# Editing an antibody Fv against Saprospiraceae cytochrome c class I

The target is cytochrome c class I from Saprospiraceae: MRPIFLLSFLLLGLFACEQPNAYGDGAMLYEKHCANCHGDQGEGLEELIPPLAQADALMQAGTAAACWVRYGLHGPILVNGQEFDNEMPENKALSAVEITNVLNYVRNSWGNKGEFLQLDQVQEQLLNCQK

The starting Fv, numbered sequentially along each chain, is: VH: QVQLVQSGAEVKKPGSSVKVSCKASGYTLTNYLIHWVRQAPGQGLEWIGYIYLILDLIEYNQKFKDKATITADESTNTAYMELSSLRSEDTAVYYCARRDKDKDYWGQGTLVTVSS VL: DIQMTQSPSTLSASVGDRVTITCSASSSVSNLHWYQQKPGKAPKLLIYTISNLASGVPARFSGSGSGTEFTLTISSLQPDDFATYYCHQPVYNPRTFGQGTKVEVK

Predicted starting complex, target first:
């Protein structure tokens, strides 16, 4: 009882105490601000709204996707060989920290494996977005 | 079980209107595009438009913009299409449809016959 | 409007035949679906995104193409395959269908 029970408590304690969840706020932000359009699993919607799951355009954009979140996306975009030509609305409610968190969440969800974007890189990008 | 059930056949006079219903079951209608498609007797398929309730987004084929009005009621999980100023060339089977990536769901169709 | 033109309009074939239906778009489209329809029934998705079989569709069906030219092939026609087939471009408003190809018994 004593040694196995102590090991079990140690494992539970480690999981509870040292989880700096880089995706935690990102997941909540995604559900609140993005999922209605892009789907709960980043699947998109028919030919209207592009997927984020395994999406070449998202993963190639890096920090430039922050501009899409803040100011919207206008005109055609090719995603996995399919053209999408619908407006993505701007979202001025999200801070640079929140944009960084949601981008790191989607870039590492649904089979995506992207390097984390750093906040200072996203902040610099947001100063230089094309309108 | 995902299902779209449409209202029954209608016989209408020219100049009148008709409202076709499409009740969804097995899922929440608001989460998907609901398309409307018509097929005149012996003819091909024509896309009329769709509704997406989450974004209040409705898109029409320009041909039908002054003919069809697409709406939906979240509380009854039902989409509607109203056809106005009916003429004989509006005689067709009208379908509602929804698509997942690799599967689609169609209503059984509603025959609207316009005759004097 | 992007006009979708199918060829042939009617095709007479026997069970076991290889059947090929073409769909030509008046301008380039990045996506295309194929539908099957039997008399008195709603259409049914057959091929999505040019070449992918819809759920429950037998492997004798295949789709190919790009740009303005697309093809539906039935490798060995079965009795259940006598139907009308439509191509459909789902990208640009209006989301047009081809005029249809009726596959009927020879």
């Amino acid at each position: 009882m004593r040694p196995i029970f102590l090991l079990s408590f140690l494992l539970l304690g480690l999981f509870a105490c040292e989880q700096p969840n880089a995706y935690g706020d990102g997941a909540m932000l995604y559900e609140k601000h993005c999922a209605n359009c892009h789907g709960d699993q980043g699947e998109g919607l028919e030919e209207l709204i592009p997927p984020l799951a395994q999406a070449d355009a998202l993963m190639q954009a890096g920090t430039a996707a922050a501009c899409w979140v803040r100011y919207g996306l206008h005109g055609p975009i090719l995603v996995n060989g399919q053209e999408f030509d619908n407006e993505m609305p701007e979202n001025k409610a999200l801070s640079a920290v929140e944009i960084t968190n949601v981008l790191n969440y989607v870039r590492n969800s649904w089979g995506n494996k992207g390097e984390f974007l750093q906040l200072d890189q996203v902040q610099e990008q947001l100063l230089n977005c094309q309108k | 079980q995902v299902q779209l059930v449409q209202s029954g056949a209608e016989v209408k006079k020219p100049g009148s209107s008709v409202k076709v219903s499409c009740k969804a079951s097995g899922y929440t209608l608001t989460n998907y595009l609901i398309h409307w498609v018509r097929q005149a007797p012996g003819q091909g398929l024509e896309w009329i438009g769709y509704i997406y309730l989450i974004l209040d987004l409705i898109e029409y084929n320009q041909k039908f913009k002054d003919k069809a009005t697409i709406t939906a009621d979240e509380s009854t999980n039902t989409a509607y299409m109203e056809l106005s100023s009916l003429r004989s060339e509006d005689t067709a089977v009208y379908y509602c449809a929804r698509r997942d990536k690799d599967k689609d769901y169609w209503g059984q169709g509603t025959l609207v016959t316009v005759s004097s | 409007d992007i006009q979708m033109t199918q060829s042939p309009s009617t095709l007479s074939a026997s069970v076991g035949d290889r059947v090929t239906i073409t769909c030509s778009a008046s301008s380039s489209v990045s996506n295309l679906h194929w539908y099957q329809q039997k008399p008195g029934k709603a259409p049914k998705l057959l091929i999505y995104t040019i070449s992918n079989l819809a759920s429950g569709v037998p492997a004798r069906f295949s789709g190919s193409g790009s740009g303005t030219e697309f093809t539906l092939t039935i490798s060995s026609l079965q009795p259940d395959d006598f139907a009308t087939y439509y191509c459909h471009q789902p990208v640009y408003n209006p989301r047009t269908f081809g005029q249809g190809t009726k596959v009927e018994v020879k």

All structures and effects on binding here are computed predictions, not measurements.

## VH Leu57 to His, Arg99 to Ile

Histidine in place of VH Leu57 and isoleucine in place of VH Arg99 give a predicted loss. In the parent, the leucine rests against target Leu48 and the arginine forms a salt bridge with target Glu47. The mutant cannot be placed reliably, but losing that charge pair is a plausible cost.

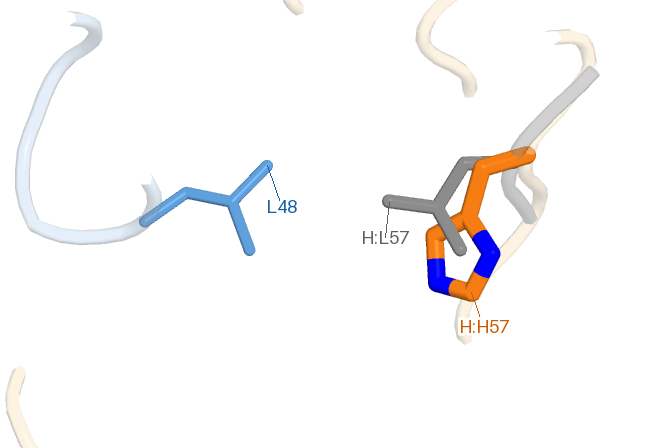
Histidine in place of VH Leu57, overlaid on the parent's pose near target Leu48, with the old side chain gray, the new orange and the target blue. Throughout, dashed lines are the polar contacts of just the one model drawn; a bond that most other predictions lack is treated as absent in the text.

## VH Leu33 to Ile, Ile54 to Ser

With isoleucine in place of VH Leu33 and serine in place of VH Ile54, predicted binding is reduced. VH Leu33 nestles against target Leu45, Glu46 and Leu48, while VH Ile54 meets target Asn36. Isoleucine's different branching may fit poorly, and serine offers less surface.

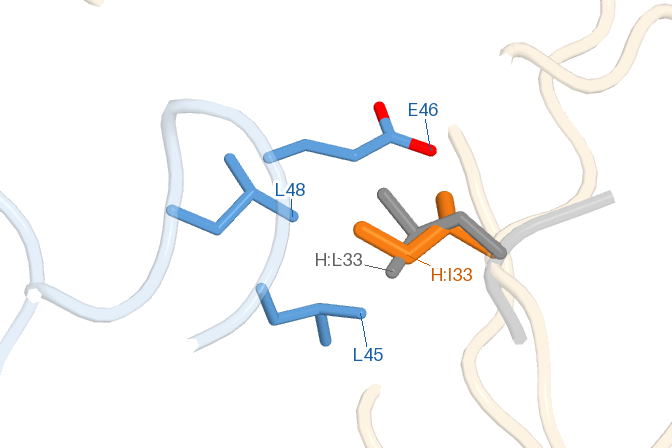
Isoleucine in place of VH Leu33, beside target Leu45, Glu46 and Leu48.

## VH Leu33 to His, Tyr50 to Leu

Histidine in place of VH Leu33 and leucine in place of VH Tyr50 are expected to make a weaker binder. Both original residues touch target Leu48, and a polar ring paired with a shorter side chain may cover that greasy spot less well.

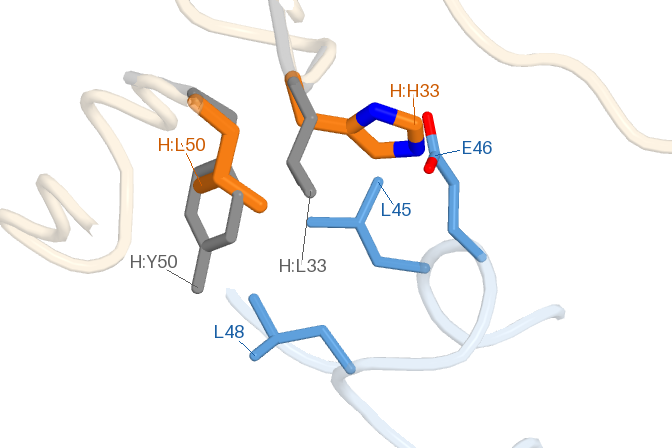
VH His33 and Leu50, overlaid on the parent's pose near target Leu45, Glu46 and Leu48.

## VH Tyr52 to Asn, Arg99 to Tyr

A mutant with asparagine in place of VH Tyr52 and tyrosine in place of VH Arg99 is less likely to bind, by the model. VH Tyr52 leans on target Leu45 and hydrogen-bonds to the backbone of target Asn36. Asparagine may lack that reach, and the new, neutral tyrosine cannot replace arginine's salt bridge.

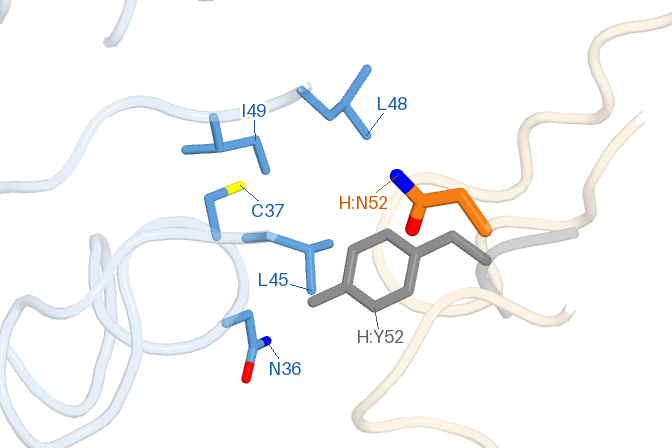
Asparagine in place of VH Tyr52, overlaid on the parent's pose near target Asn36 and Leu45.

## VH Leu33 to Phe, Leu57 to Arg; VL Tyr92 to Asn

Phenylalanine in place of VH Leu33, arginine in place of VH Leu57 and asparagine in place of VL Tyr92 reduce predicted binding. The parent's two leucines contact target Leu48, and its tyrosine hydrogen-bonds to target Glu83. This third setback involving VH Leu33 suggests its shape matters, though it never changes alone.

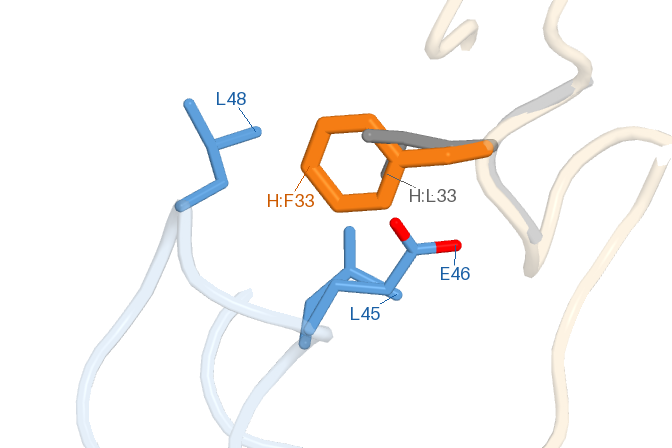
Phenylalanine in place of VH Leu33, overlaid on the parent's pose near target Leu45, Glu46 and Leu48.

## VH Tyr50 to Ser; VL Pro90 to Leu, Val91 to Glu

Serine in place of VH Tyr50, leucine in place of VL Pro90 and glutamate in place of VL Val91 bring a predicted loss. The originals respectively touch target Leu48, sit against Glu47 and graze Glu83. Serine probably sacrifices packing, while the added glutamate may repel the target's acids.

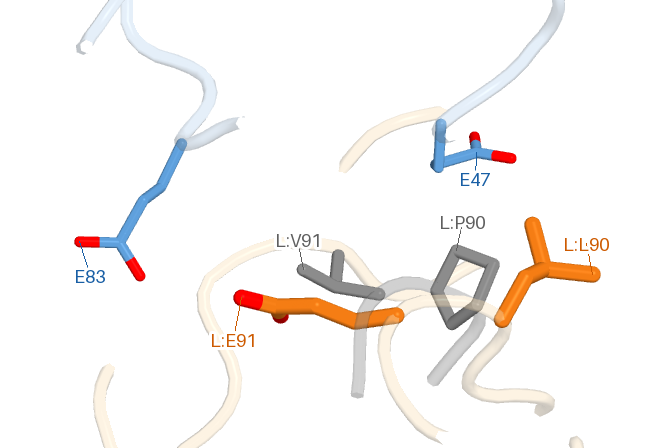
The new VL Leu90 and Glu91, with target Glu47 and Glu83.

## VH Leu55 to Ser; VL Ser30 to Val

With serine in place of VH Leu55 and valine in place of VL Ser30, predicted binding falls. The parent's leucine contacts target Cys37, and its serine hydrogen-bonds to the backbone of target Glu83. Valine has no hydroxyl to offer that backbone, which may contribute.

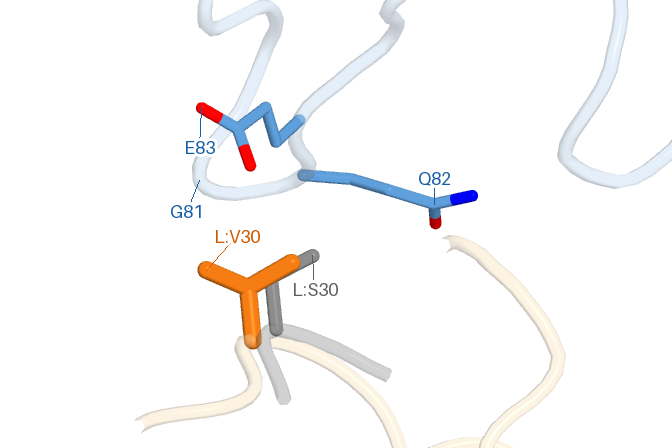
Valine in place of VL Ser30, beside target Gly81, Gln82 and Glu83.

## VH Leu55 to Phe; VL Ser30 to Trp

Phenylalanine in place of VH Leu55 and tryptophan in place of VL Ser30 make binding less likely, by the model. The serine's hydroxyl is gone again, and the rings could crowd target Cys37 and Glu83, although there is no dependable pose to check.

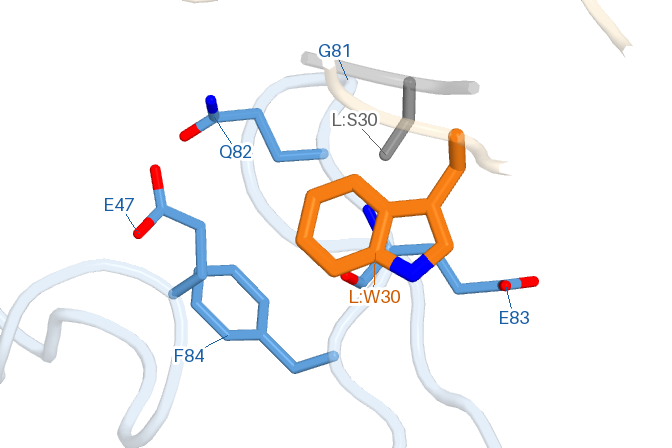
Tryptophan in place of VL Ser30, near target Gln82, Glu83 and Phe84.

## VH His35 to Ser; VL Asn31 to His

With serine in place of VH His35 and histidine in place of VL Asn31, the Fv is expected to be a weaker binder. VH His35 hydrogen-bonds to target Glu46, and VL Asn31 to target Glu47 and Gln82. The replacements are polar too, but probably miss the geometry these bonds need. The starting design remains the parent.

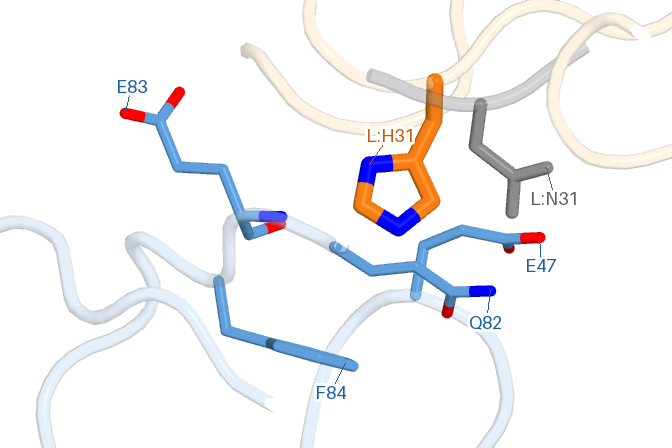
Histidine in place of VL Asn31, near target Glu47 and Gln82.

## VH Ile54 to Phe, Leu55 to Met

Phenylalanine in place of VH Ile54 and methionine in place of VH Leu55 give a predicted gain. The ring covers target Asn36 and Cys37, a helical patch previously shared between both positions, while methionine only brushes target Glu87.

Nearby, VH Tyr52 trades its backbone hydrogen bond for packing against target Leu48 and Ile49. VH Leu33 releases target Leu48, and VH Arg99 gains contact with target Glu46. Broader aromatic packing may explain the result. Both edits carry forward.

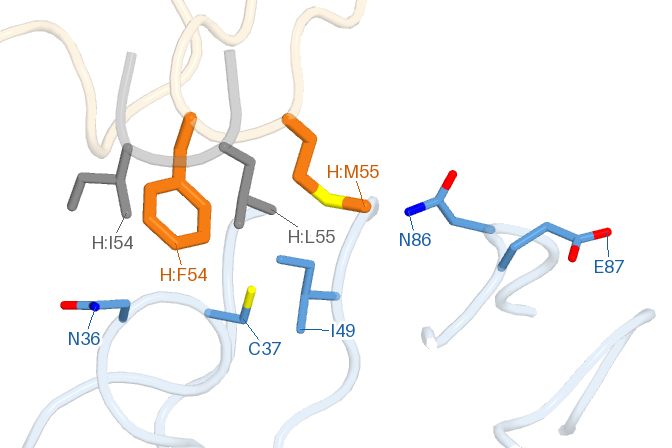
The new VH Phe54 and Met55, with target Asn36, Cys37 and Glu87.

## VH Tyr32 to Trp; VL Ser30 to Leu, Asn31 to Tyr

Tryptophan in place of VH Tyr32, leucine in place of VL Ser30 and tyrosine in place of VL Asn31 produce a large predicted loss. VH Tyr32 merely skims target Leu45, but the VL pair hydrogen-bonds to target Glu47, Gln82 and the Glu83 backbone. Bulkier residues plausibly dismantle that network.

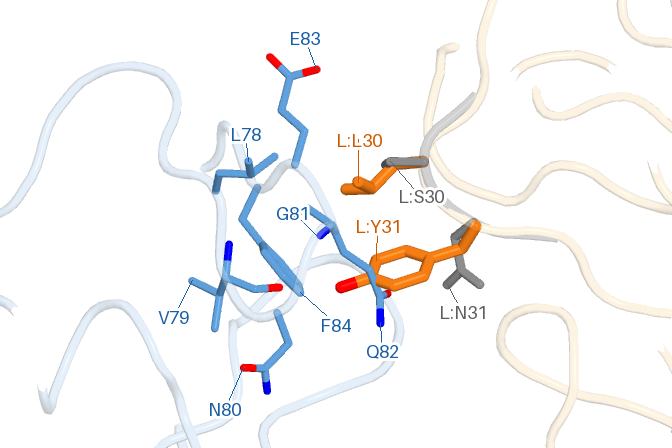
VL Tyr31 and Leu30, overlaid on the parent's pose near target Gln82 and Glu83.

## VH Leu57 to Lys; VL Pro90 to Ala, Tyr92 to Lys

With lysine in place of VH Leu57, alanine in place of VL Pro90 and lysine in place of VL Tyr92, predicted binding is improved. VL Lys92 replaces a hydrogen bond to target Glu83 with salt bridges to Glu83 and Asp85, and the unedited VL Arg95 gains one to target Glu46.

VL Ala90 keeps proline's contact with target Glu47, while VH Lys57 now only grazes target Leu48 and Asn86. Charge pairing seems a likely contributor, but no edit is isolated. All three join the parent.

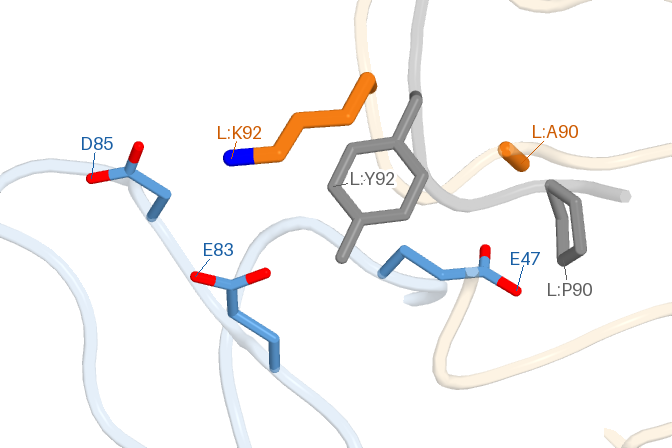
The new VL Lys92 and Ala90, with target Glu47, Glu83 and Asp85.

## VL Thr49 to Asp, Arg95 to His

Aspartate in place of VL Thr49 and histidine in place of VL Arg95 are expected to make a stronger binder. The threonine hardly reaches target Gln82, whereas aspartate puts a negative charge near target Glu47. Histidine gives up the salt bridge to target Glu46 and finds no lasting partner. VH Lys57 settles against target Leu48, but VL Ala90 leaves target Glu47. These contacts do not explain the gain. Both edits are kept.

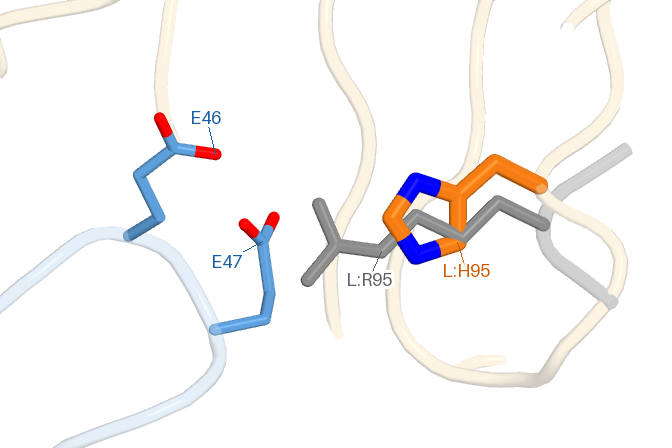
Histidine in place of VL Arg95, with target Glu46 and Glu47.

## VH Tyr32 to Trp, Arg99 to Lys; VL Asn31 to Gly

Tryptophan in place of VH Tyr32, lysine in place of VH Arg99 and glycine in place of VL Asn31 sharply reduce predicted binding. The tyrosine still just skims target Leu45, but the arginine now bridges target Glu46 and Glu47. Lysine keeps the charge yet may not span both acids, and glycine has no side chain for target Glu47 and Gln82.

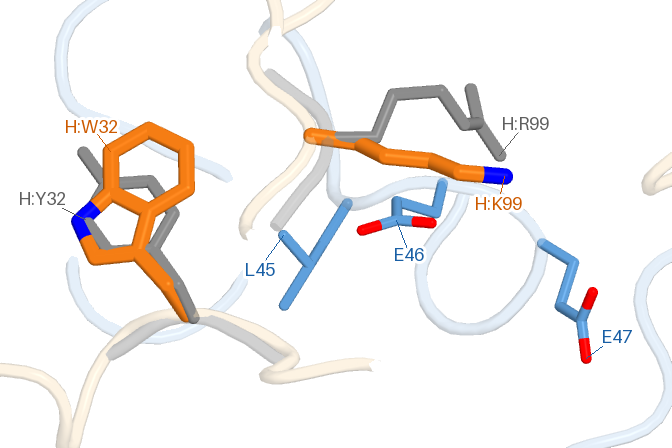
The new VH Lys99 and Trp32, with target Leu45, Glu46 and Glu47.

## What this target wants

The best design carries VH Phe54, Met55 and Lys57 with VL Asp49, Ala90, Lys92 and His95, for a confidently modelled interface and a large predicted gain over the start: VH: QVQLVQSGAEVKKPGSSVKVSCKASGYTLTNYLIHWVRQAPGQGLEWIGYIYLFMDKIEYNQKFKDKATITADESTNTAYMELSSLRSEDTAVYYCARRDKDKDYWGQGTLVTVSS VL: DIQMTQSPSTLSASVGDRVTITCSASSSVSNLHWYQQKPGKAPKLLIYDISNLASGVPARFSGSGSGTEFTLTISSLQPDDFATYYCHQAVKNPHTFGQGTKVEVK

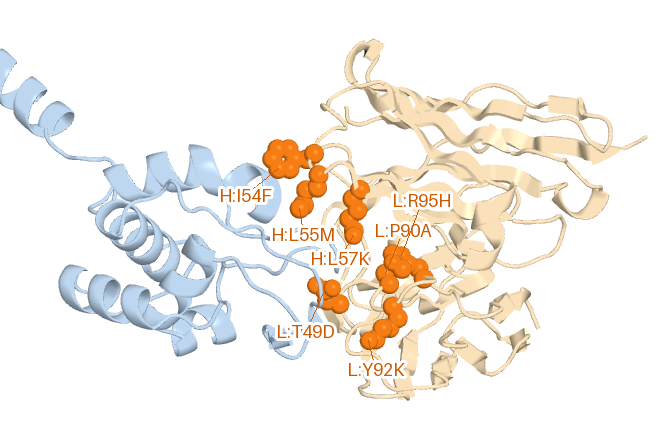
The final complex, target pale blue and binder pale orange, with side chains changed from the start as orange spheres.

The predictions favor positive charges and hydrogen-bond donors facing the target's acids: VH Arg99 and His35 and VL Asn31 and His33 around the Glu46–Glu47 loop, with VL Lys92 and the small VL Ser30 at the Glu83 strand. They also favor hydrophobic cover, with VH Leu33 on target Leu45, aromatic VH Tyr52 across target Leu45, Leu48 and Ile49, and VH Phe54 over target Asn36 and Cys37.

They argue against replacing VH Leu33 or Arg99, or VL Ser30 or Asn31, even with similar residues. Every mutant combines edits, however, and none of the weaker ones has a trustworthy pose, so these preferences remain inferences.